Scientist: The target is arsenate reductase from Cysteiniphilum: MYRLYHNPRCSKSRAAFEFLTQNNYDVEVIEYLNTPLSQADILRISEKLTVAKHMLIRSGDDDFKALNINDVEKLSDSEIAEILVKTPKLMQRPILETTAKAAIARPLEDMIAILE

The starting design is an antibody Fv: VH: QVQLVQSGAEVVKPGASVKVSCKASGYTFTNYRIHWVRQAPGQGLEWIGSIMTALSKTNYAQKFQGRATLTVDTSISTAYMELSRLRSDDTAVYYCTRFLNPSSREKDVWGKGTTVTVSS VL: DIVMTQTPLSLSVTPGQPASISCKSSQSLVNSKGNNILSWYLQKPGQSPQSLIYKASNRDSGVPDRFSGSGSGTDFTLKISRVEAEDVGVYYCGQTLKRTVTFGSGTKVEIK

Predicted structure:
């Protein structure tokens, strides 16, 4: 039911995972760097967010800057998904996806707010 | 060291309410659920409910829905269980617990229990 | 709610002999990761319960290796290979698969 998009090398991603297990949530862990997301997956996550969809992109990363996109806020949903399918490391993490909602756990409190 | 310290024994009359406290120390209180379990004399363990301490989200056993109220005060790392409309068969030892976290291999922590006696 | 059926209700065991306790659940206790979310607890006389086994077969820290858990799905067993005097008490299985918790009725273990 719940999915956590996880990078075990990321301390914030580990903190989100630990919180979910400490509070007895059964979570499917998706290591998206090893098992790449489809465009449909990214669009589904994007639709469940309550924050701006471009926040899915780690826009401060050098690999993103090399794309020479002047205004990340103007990207369409499909453009965001295309970028993240081609370059999974640019996806922000951790992300919790529930049936109805998704949150980037930065800060962790944003994830906690969507837990049932 | 991780501890859960419970309030003292209570003697109450049928129809009244009781509120038991459980003060946590030695860990980050808002990272874990607190569960409440009771044990009537000579009987087994009976789960009442739990509370996710970060946002006070509760789950109750069906038997206790509407009679039990679980709350927290995160500023003093304390959980509370209130049981209303008490009957003689509510006489029990009431435990708070933080169950084992398999992910971190942390040990279960149980309070020592609070005896609640419902007597006319 | 998931019903936990525990047998026997009591055991009287000669010191040094094995004991076996059965726990059956009304529903599968397997989570999305394939783990069996079944725990065993011991309540020694006059004490709070304490964890022995988590995820059906993993001993909690400090638990002697004479305790072993096995089983999967709906059928679980706790075995004590050689019962000692300090093993006296009531043993409970419990499930925490969902955010609701249910326990077996308990098995009282005594030394004869």
């Amino acid at each position: 039911m719940y999915r956590l998009y996880h990078n075990p090398r990321c301390s914030k991603s580990r903190a989100a995972f630990e919180f979910l297990t400490q509070n007895n949530y059964d979570v499917e862990v998706i290591e998206y760097l090893n098992t790449p997301l489809s465009q449909a997956d990214i669009l589904r996550i994007s639709e469940k967010l309550t924050v701006a969809k471009h926040m899915l992109i780690r826009s401060g990363d050098d690999d993103f800057k090399a794309l020479n996109i002047n205004d990340v806020e103007k990207l369409s949903d499909s453009e965001i998904a295309e970028i993240l399918v081609k370059t999974p490391k640019l996806m922000q993490r951790p992300i919790l996806e529930t049936t109805a909602k998704a949150a980037i756990a930065r800060p962790l409190e944003d994830m906690i707010a969507i837990l049932e | 060291q991780v501890q859960l310290v419970q309030s003292g024994a209570e003697v109450v009359k049928p129809g009244a309410s009781v509120k038991v406290s459980c003060k946590a120390s030695g860990y980050t209180f808002t990272n874990y659920r607190i569960h409440w379990v009771r044990q009537a004399p000579g009987q087994g363990l009976e789960w009442i409910g739990s509370i996710m301490t970060a946002l006070s989200k509760t789950n109750y056993a069906q038997k206790f829905q509407g009679r039990a109220t679980l709350t927290v005060d995160t500023s003093i790392s304390t959980a509370y269980m209130e049981l209303s409309r008490l009957r003689s068969d509510d006489t029990a030892v009431y435990y708070c617990t933080r169950f084992l976290n398999p992910s971190s291999r942390e040990k279960d922590v149980w309070g020592k229990g609070t005896t609640v006696t419902v007597s006319s | 709610d998931i019903v936990m059926t525990q047998t026997p209700l009591s055991l009287s065991v000669t010191p040094g002999q094995p004991a076996s306790i059965s726990c059956k659940s009304s529903q599968s206790l397997v989570n999305s990761k394939g783990n069996n979310i079944l725990s065993w607890y011991l309540q020694k006389p006059g004490q709070s319960p304490q964890s022995l086994i988590y995820k059906a077969s993993n001993r909690d820290s400090g638990v002697p290796d004479r305790f072993s858990g096995s089983g999967s799905g709906t059928d679980f067993t706790l075995k004590i290979s050689r019962v000692e005097a300090e093993d006296v008490g009531v043993y409970y299985c419990g499930q925490t698969l969902k955010r609701t918790v249910t326990f077996g009725s308990g098995t009282k273990v005594e030394i004869k």

How does it sit on the target?

Colleague: These structures and their effects on binding are computed estimates, untested by experiment. Numbering runs sequentially along each chain.

The antibody covers the end of a target helix and the following loop. Heavy-chain Tyr32, Asn101 and Ser103 meet target Thr21 and Gln22, while heavy-chain Asn31, Arg33 and His35 hydrogen-bond along target Asn23 to Tyr25. Heavy-chain CDR-H2 lies over a patch including target Phe19, Ile112 and Leu115. Light-chain Ser32 bonds to target Asp26, and light-chain Arg99 rests against target Tyr25.

Scientist: Which way does binding move with heavy-chain Arg33→Tyr, in CDR-H1?

Colleague: Sharply downward, in the prediction. Arginine hydrogen-bonds to target Tyr25 and the backbone of Asn23, while its own backbone also bonds to Asn23. With tyrosine, no reliable bound arrangement emerges. A rigid ring probably cannot reproduce arginine's bonding geometry.

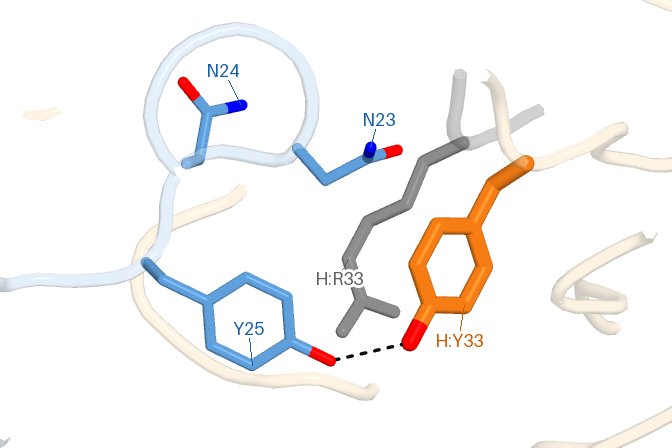
Heavy-chain Arg33→Tyr, with the old side chain gray, the new one orange, and target Asn23, Asn24 and Tyr25 blue. In every panel, a dashed line is a polar contact in that particular model; the text counts only contacts that most of the models share.

Scientist: Is light-chain Arg99→Trp, in CDR-L3, stronger or weaker than the best design so far?

Colleague: Weaker, as modelled. Tryptophan keeps contact with target Tyr25 and adds Asn24. Despite some gains elsewhere, heavy-chain Tyr32 loses its hydrogen bond to target Gln22, and heavy-chain Arg33 its bonds to Asn23. The bulky ring may push the interface out of register.

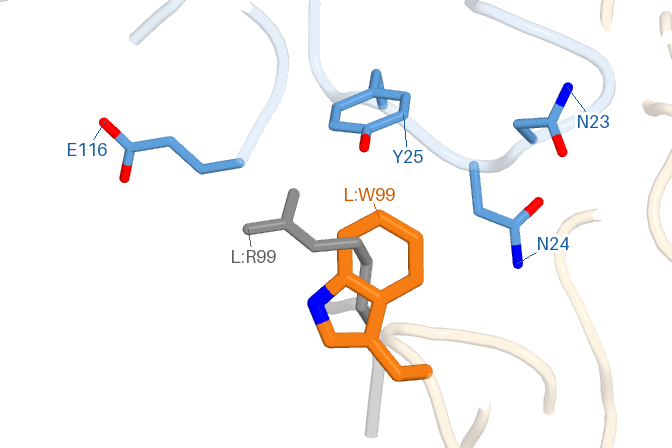
Light-chain Arg99→Trp with target Asn23, Asn24, Tyr25 and Glu116.

Scientist: What is the effect of heavy-chain Arg33→Trp?

Colleague: Negative, with a large predicted loss. This candidate cannot be placed confidently on the target. Aromatic surface apparently does not replace arginine's bonds to target Asn23 and Tyr25.

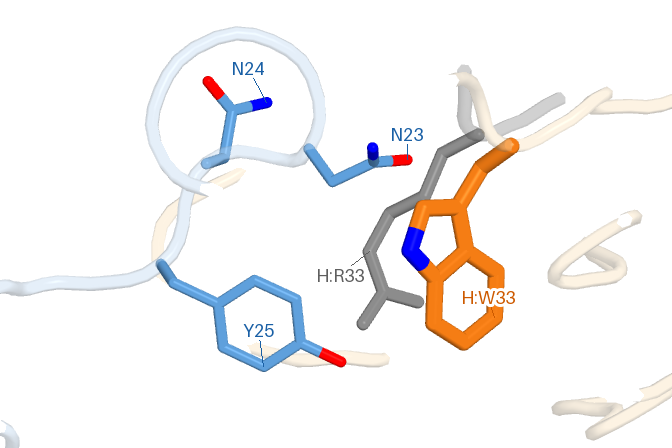
Heavy-chain Arg33→Trp with target Asn23, Asn24 and Tyr25.

Scientist: Should heavy-chain Asn101→Leu, in CDR-H3, go into affinity maturation?

Colleague: It is optional; predicted binding seems unaffected. Asparagine lies against target Gln22, whereas leucine only grazes Asn24, suggesting that the original contact contributes little here. Asparagine stays.

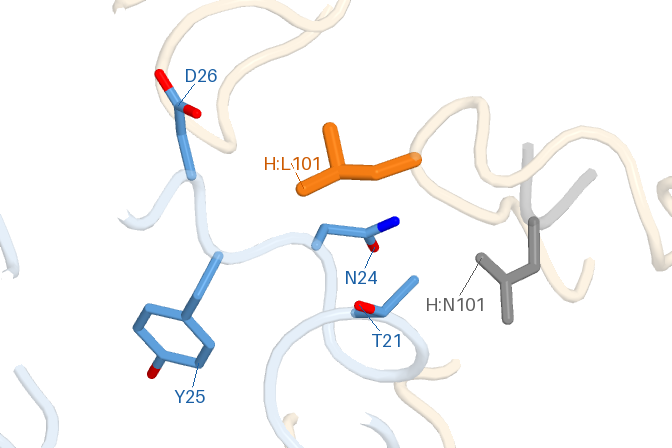
Heavy-chain Asn101→Leu with target Thr21 and Asn24, the old binder overlaid on the new pose.

Scientist: Does heavy-chain Leu55→Val, in CDR-H2, shift binding either way?

Colleague: No real shift is predicted. Both hydrophobic side chains reach target Ile112, so leucine's extra length seems unnecessary. The substitution is not kept.

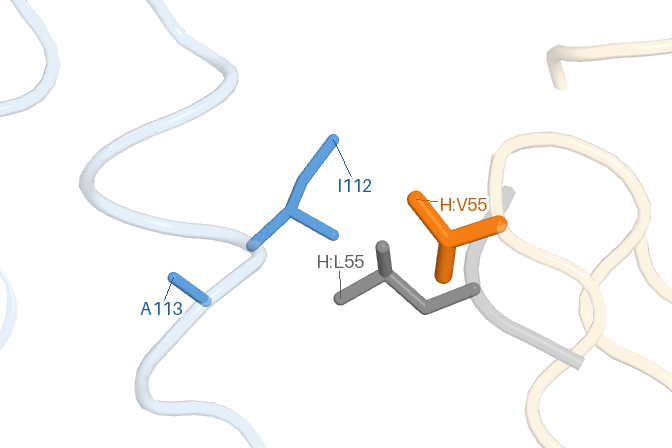
Heavy-chain Leu55→Val with target Ile112 and Ala113.

Scientist: Does light-chain Ser32→Gly, in CDR-L1, make a stronger or weaker binder?

Colleague: Neither; it is predicted to be about on par. The side-chain hydrogen bond to target Asp26 disappears, but the backbone bond survives. Heavy-chain Lys57 leaves target Glu116, while heavy-chain Asn101 and Ser103 gain bonds to Thr21, perhaps compensating. Serine stays.

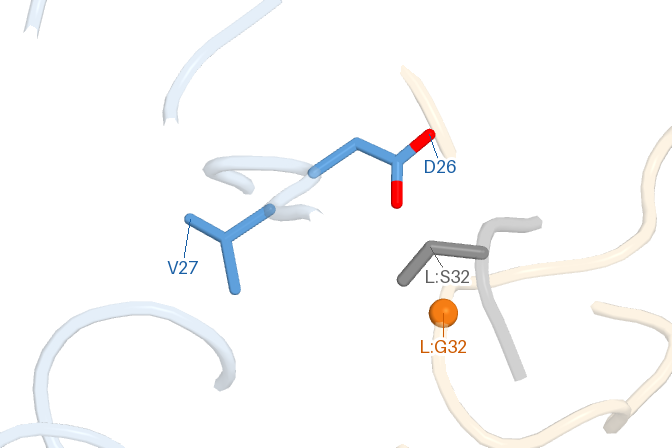
Light-chain Ser32→Gly with target Asp26 and Val27, the old binder overlaid on the new pose.

Scientist: What is the effect of light-chain Arg99→Ala?

Colleague: Strongly negative, the prediction says. Arginine leans on target Tyr25, and with alanine no convincing complex forms. A methyl group is probably too short to support that part of the loop.

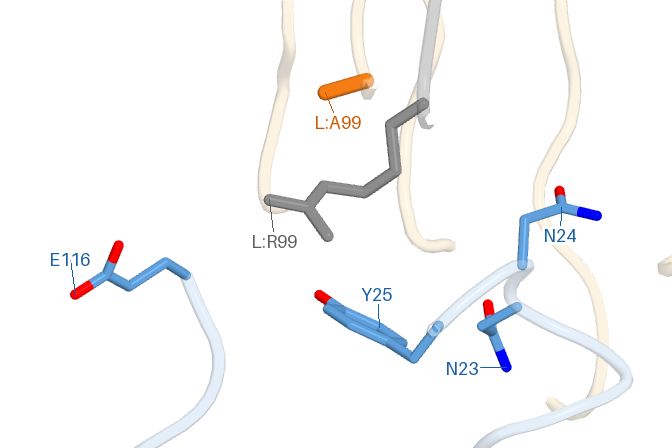
Light-chain Arg99→Ala with target Asn23, Asn24, Tyr25 and Glu116.

Scientist: Is heavy-chain Ser103→Asn, in CDR-H3, worth including?

Colleague: It is optional, with little change in expected binding. Either small polar residue sits against target Thr21. The starting design remains the best so far.

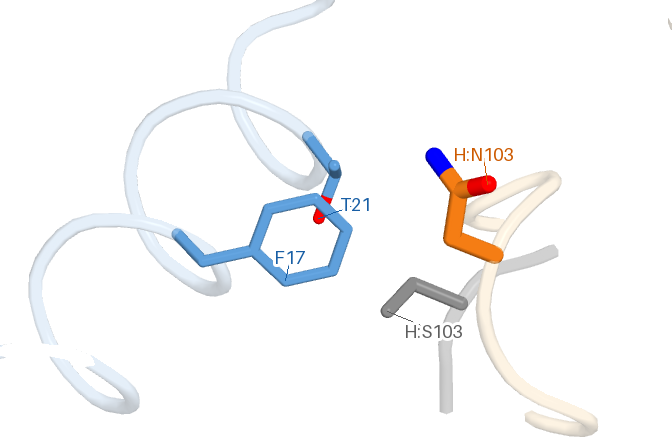
Heavy-chain Ser103→Asn with target Phe17 and Thr21.

Scientist: In which direction does heavy-chain Leu55→Ser take binding?

Colleague: Upward: predicted binding improves, and serine is carried forward. It only brushes target Ile112, where leucine fits closely. Heavy-chain Met52 and Lys57 lose packing against target Tyr25 and Leu115 respectively, while light-chain Ser32 gains contact with target Met1. These contacts do not readily explain the gain.

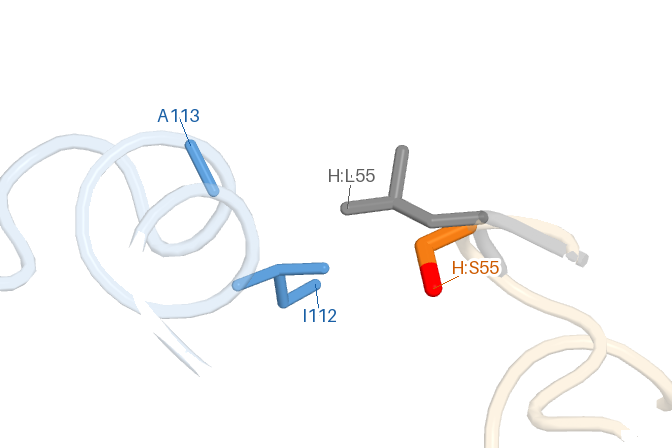
Heavy-chain Leu55→Ser with target Ile112 and Ala113.

Scientist: On that background, is light-chain Arg99→Leu stronger or weaker?

Colleague: Stronger by prediction, so it is kept too. In this background arginine merely skims target Glu116, whereas leucine settles against Asn24 and Tyr25. A medium hydrophobic side chain plausibly suits the tyrosine ring, reaching farther than alanine without tryptophan's bulk.

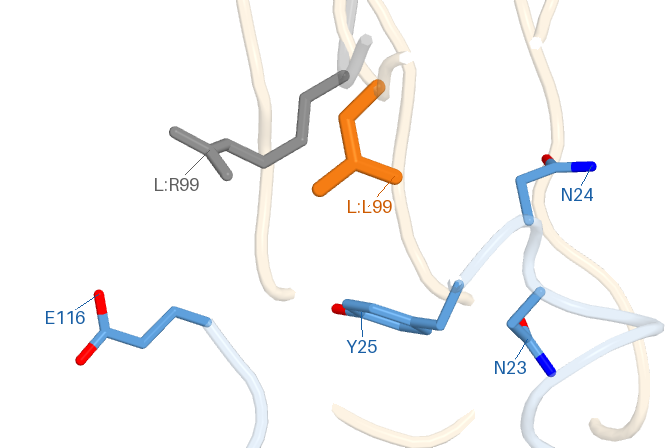
Light-chain Arg99→Leu with target Asn23, Asn24, Tyr25 and Glu116.

Scientist: Briefly, what is the effect of heavy-chain Asn31→Asp, in CDR-H1?

Colleague: Negative: predicted binding falls steeply, leaving no dependable pose. Asparagine bonds to target Asn23 through its backbone, which aspartate shares, so that contact alone does not explain the loss. The added negative charge may be poorly tolerated.

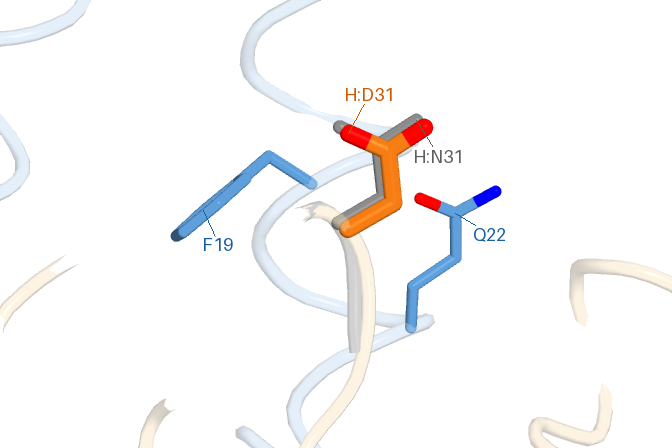
Heavy-chain Asn31→Asp with target Phe19 and Gln22, the variant overlaid on the earlier design's pose.

Scientist: Should heavy-chain Arg33→Gln go forward?

Colleague: No; it seems to undermine modelled binding severely, and its placement is uncertain. Glutamine can hydrogen-bond, but it is shorter and uncharged, and probably cannot bridge target Asn23 and Tyr25 as arginine does.

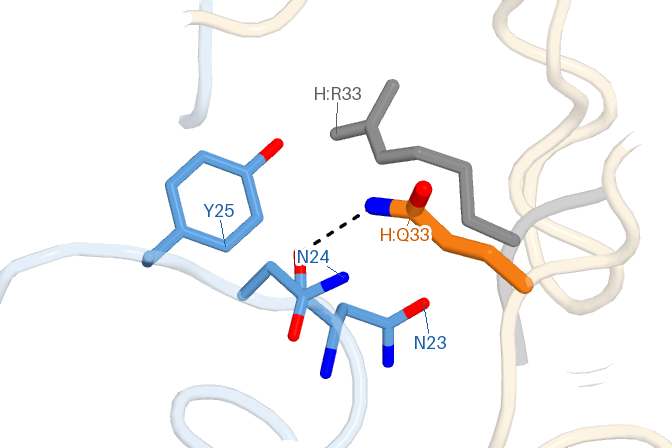
Heavy-chain Arg33→Gln with target Asn23, Asn24 and Tyr25.

Scientist: Which way does binding go with heavy-chain Arg33→Lys?

Colleague: Downward in the prediction, though less drastically. Lysine keeps its own backbone bond to target Asn23 and touches Tyr25, but arginine's side-chain bonds are gone. Heavy-chain His35 also loses its bond to target Asn24, and heavy-chain Met52 loses some packing. Positive charge may preserve the pose, while the full network seems to need arginine's branched guanidinium group. Arginine stays.

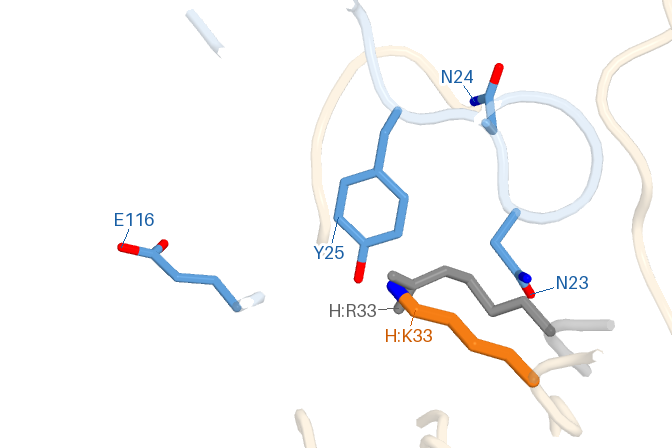
Heavy-chain Arg33→Lys with target Asn23, Asn24, Tyr25 and Glu116.

Scientist: Is the light-chain Ser32→Asp candidate stronger or weaker than the best design so far?

Colleague: It is predicted to be weaker and is dropped. Serine bonds to target Asp26 through backbone and side chain, while aspartate hardly reaches Asp26 or Glu28. Repulsion from these acidic residues likely breaks even the backbone bond that glycine retains.

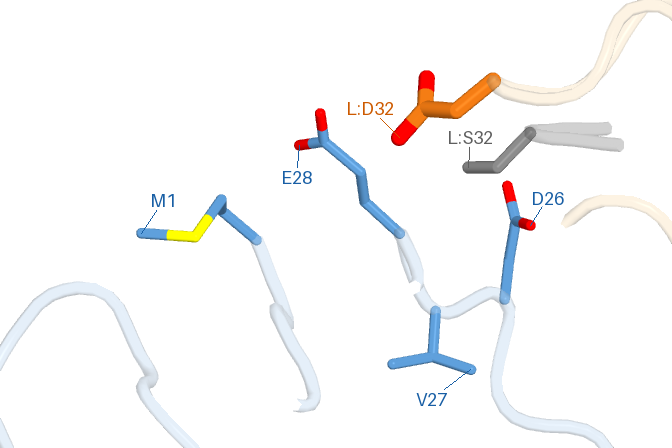
Light-chain Ser32→Asp with target Asp26, Val27 and Glu28.

Scientist: What about light-chain Lys33→Asn, next door?

Colleague: Positive, as computed, and it is carried forward. Lysine only grazes target Phe17, whereas asparagine hydrogen-bonds to the backbone of Val27. Heavy-chain Arg33 adds packing against target Asn23, and heavy-chain Ser103 gains contact with Phe17 and a bond to Thr21. The shorter amide may suit this stretch of backbone and let the antibody sit closer.

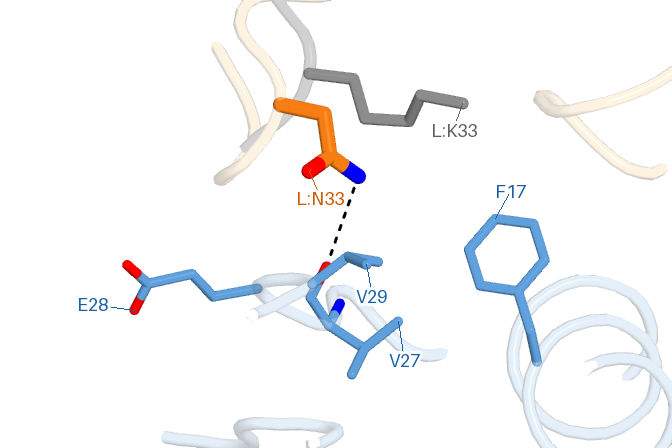
Light-chain Lys33→Asn with target Phe17, Val27, Glu28 and Val29.

Scientist: With that in place, should heavy-chain Asn31→Asp be included?

Colleague: No; expected binding again drops sharply. The asparagine version holds its backbone bond to target Asn23, while the aspartate version has no trustworthy placement. The repeat suggests a problem with aspartate itself, though its cause remains unclear.

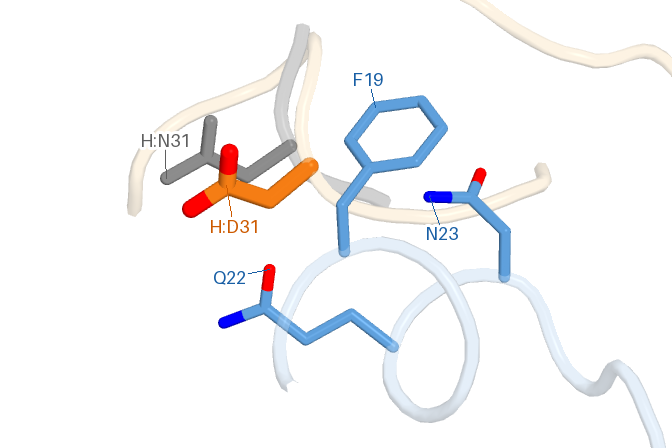
Heavy-chain Asn31→Asp with target Phe19, Gln22 and Asn23, the variant overlaid on the earlier design's pose.

Scientist: Does heavy-chain Arg105→Lys, in CDR-H3, move binding up or down?

Colleague: No directional change is predicted. Neither side chain makes lasting contact with the target, and the charge is conserved. Arginine stays.

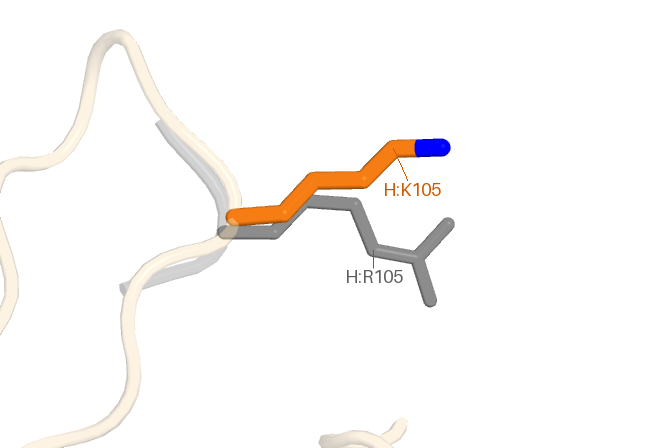
Heavy-chain Arg105→Lys, with no target residue near enough to draw.

Scientist: Which design is best overall?

Colleague: The one combining heavy-chain Leu55→Ser with light-chain Arg99→Leu and Lys33→Asn. It is predicted to bind far better than the start, with a confidently modelled interface: VH: QVQLVQSGAEVVKPGASVKVSCKASGYTFTNYRIHWVRQAPGQGLEWIGSIMTASSKTNYAQKFQGRATLTVDTSISTAYMELSRLRSDDTAVYYCTRFLNPSSREKDVWGKGTTVTVSS VL: DIVMTQTPLSLSVTPGQPASISCKSSQSLVNSNGNNILSWYLQKPGQSPQSLIYKASNRDSGVPDRFSGSGSGTDFTLKISRVEAEDVGVYYCGQTLKLTVTFGSGTKVEIK

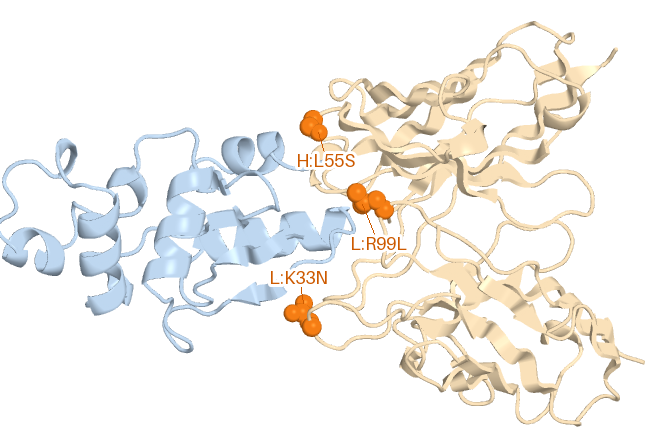
The final complex, with the target pale blue, the binder pale orange, and side chains that differ from the start as orange spheres.

Scientist: What does this target want from a binder?

Colleague: The predictions favor hydrogen bonds along target Thr21 to Val27. At the center, heavy-chain Arg33 bridges target Asn23 and Tyr25, flanked by heavy-chain Asn31, Tyr32 and His35. On the light chain, they favor a medium hydrophobic residue at 99 against target Asn24 and Tyr25, a short amide at 33 for the Val27 backbone, and a small uncharged residue at 32 beside Asp26. Serine is preferred at heavy-chain 55 for unclear reasons, while heavy-chain 101, 103 and 105 tolerate the substitutions tried.

They argue against replacing heavy-chain Arg33, even with lysine, against aspartate at heavy-chain 31 or light-chain 32, and against a tiny or very bulky side chain at light-chain 99.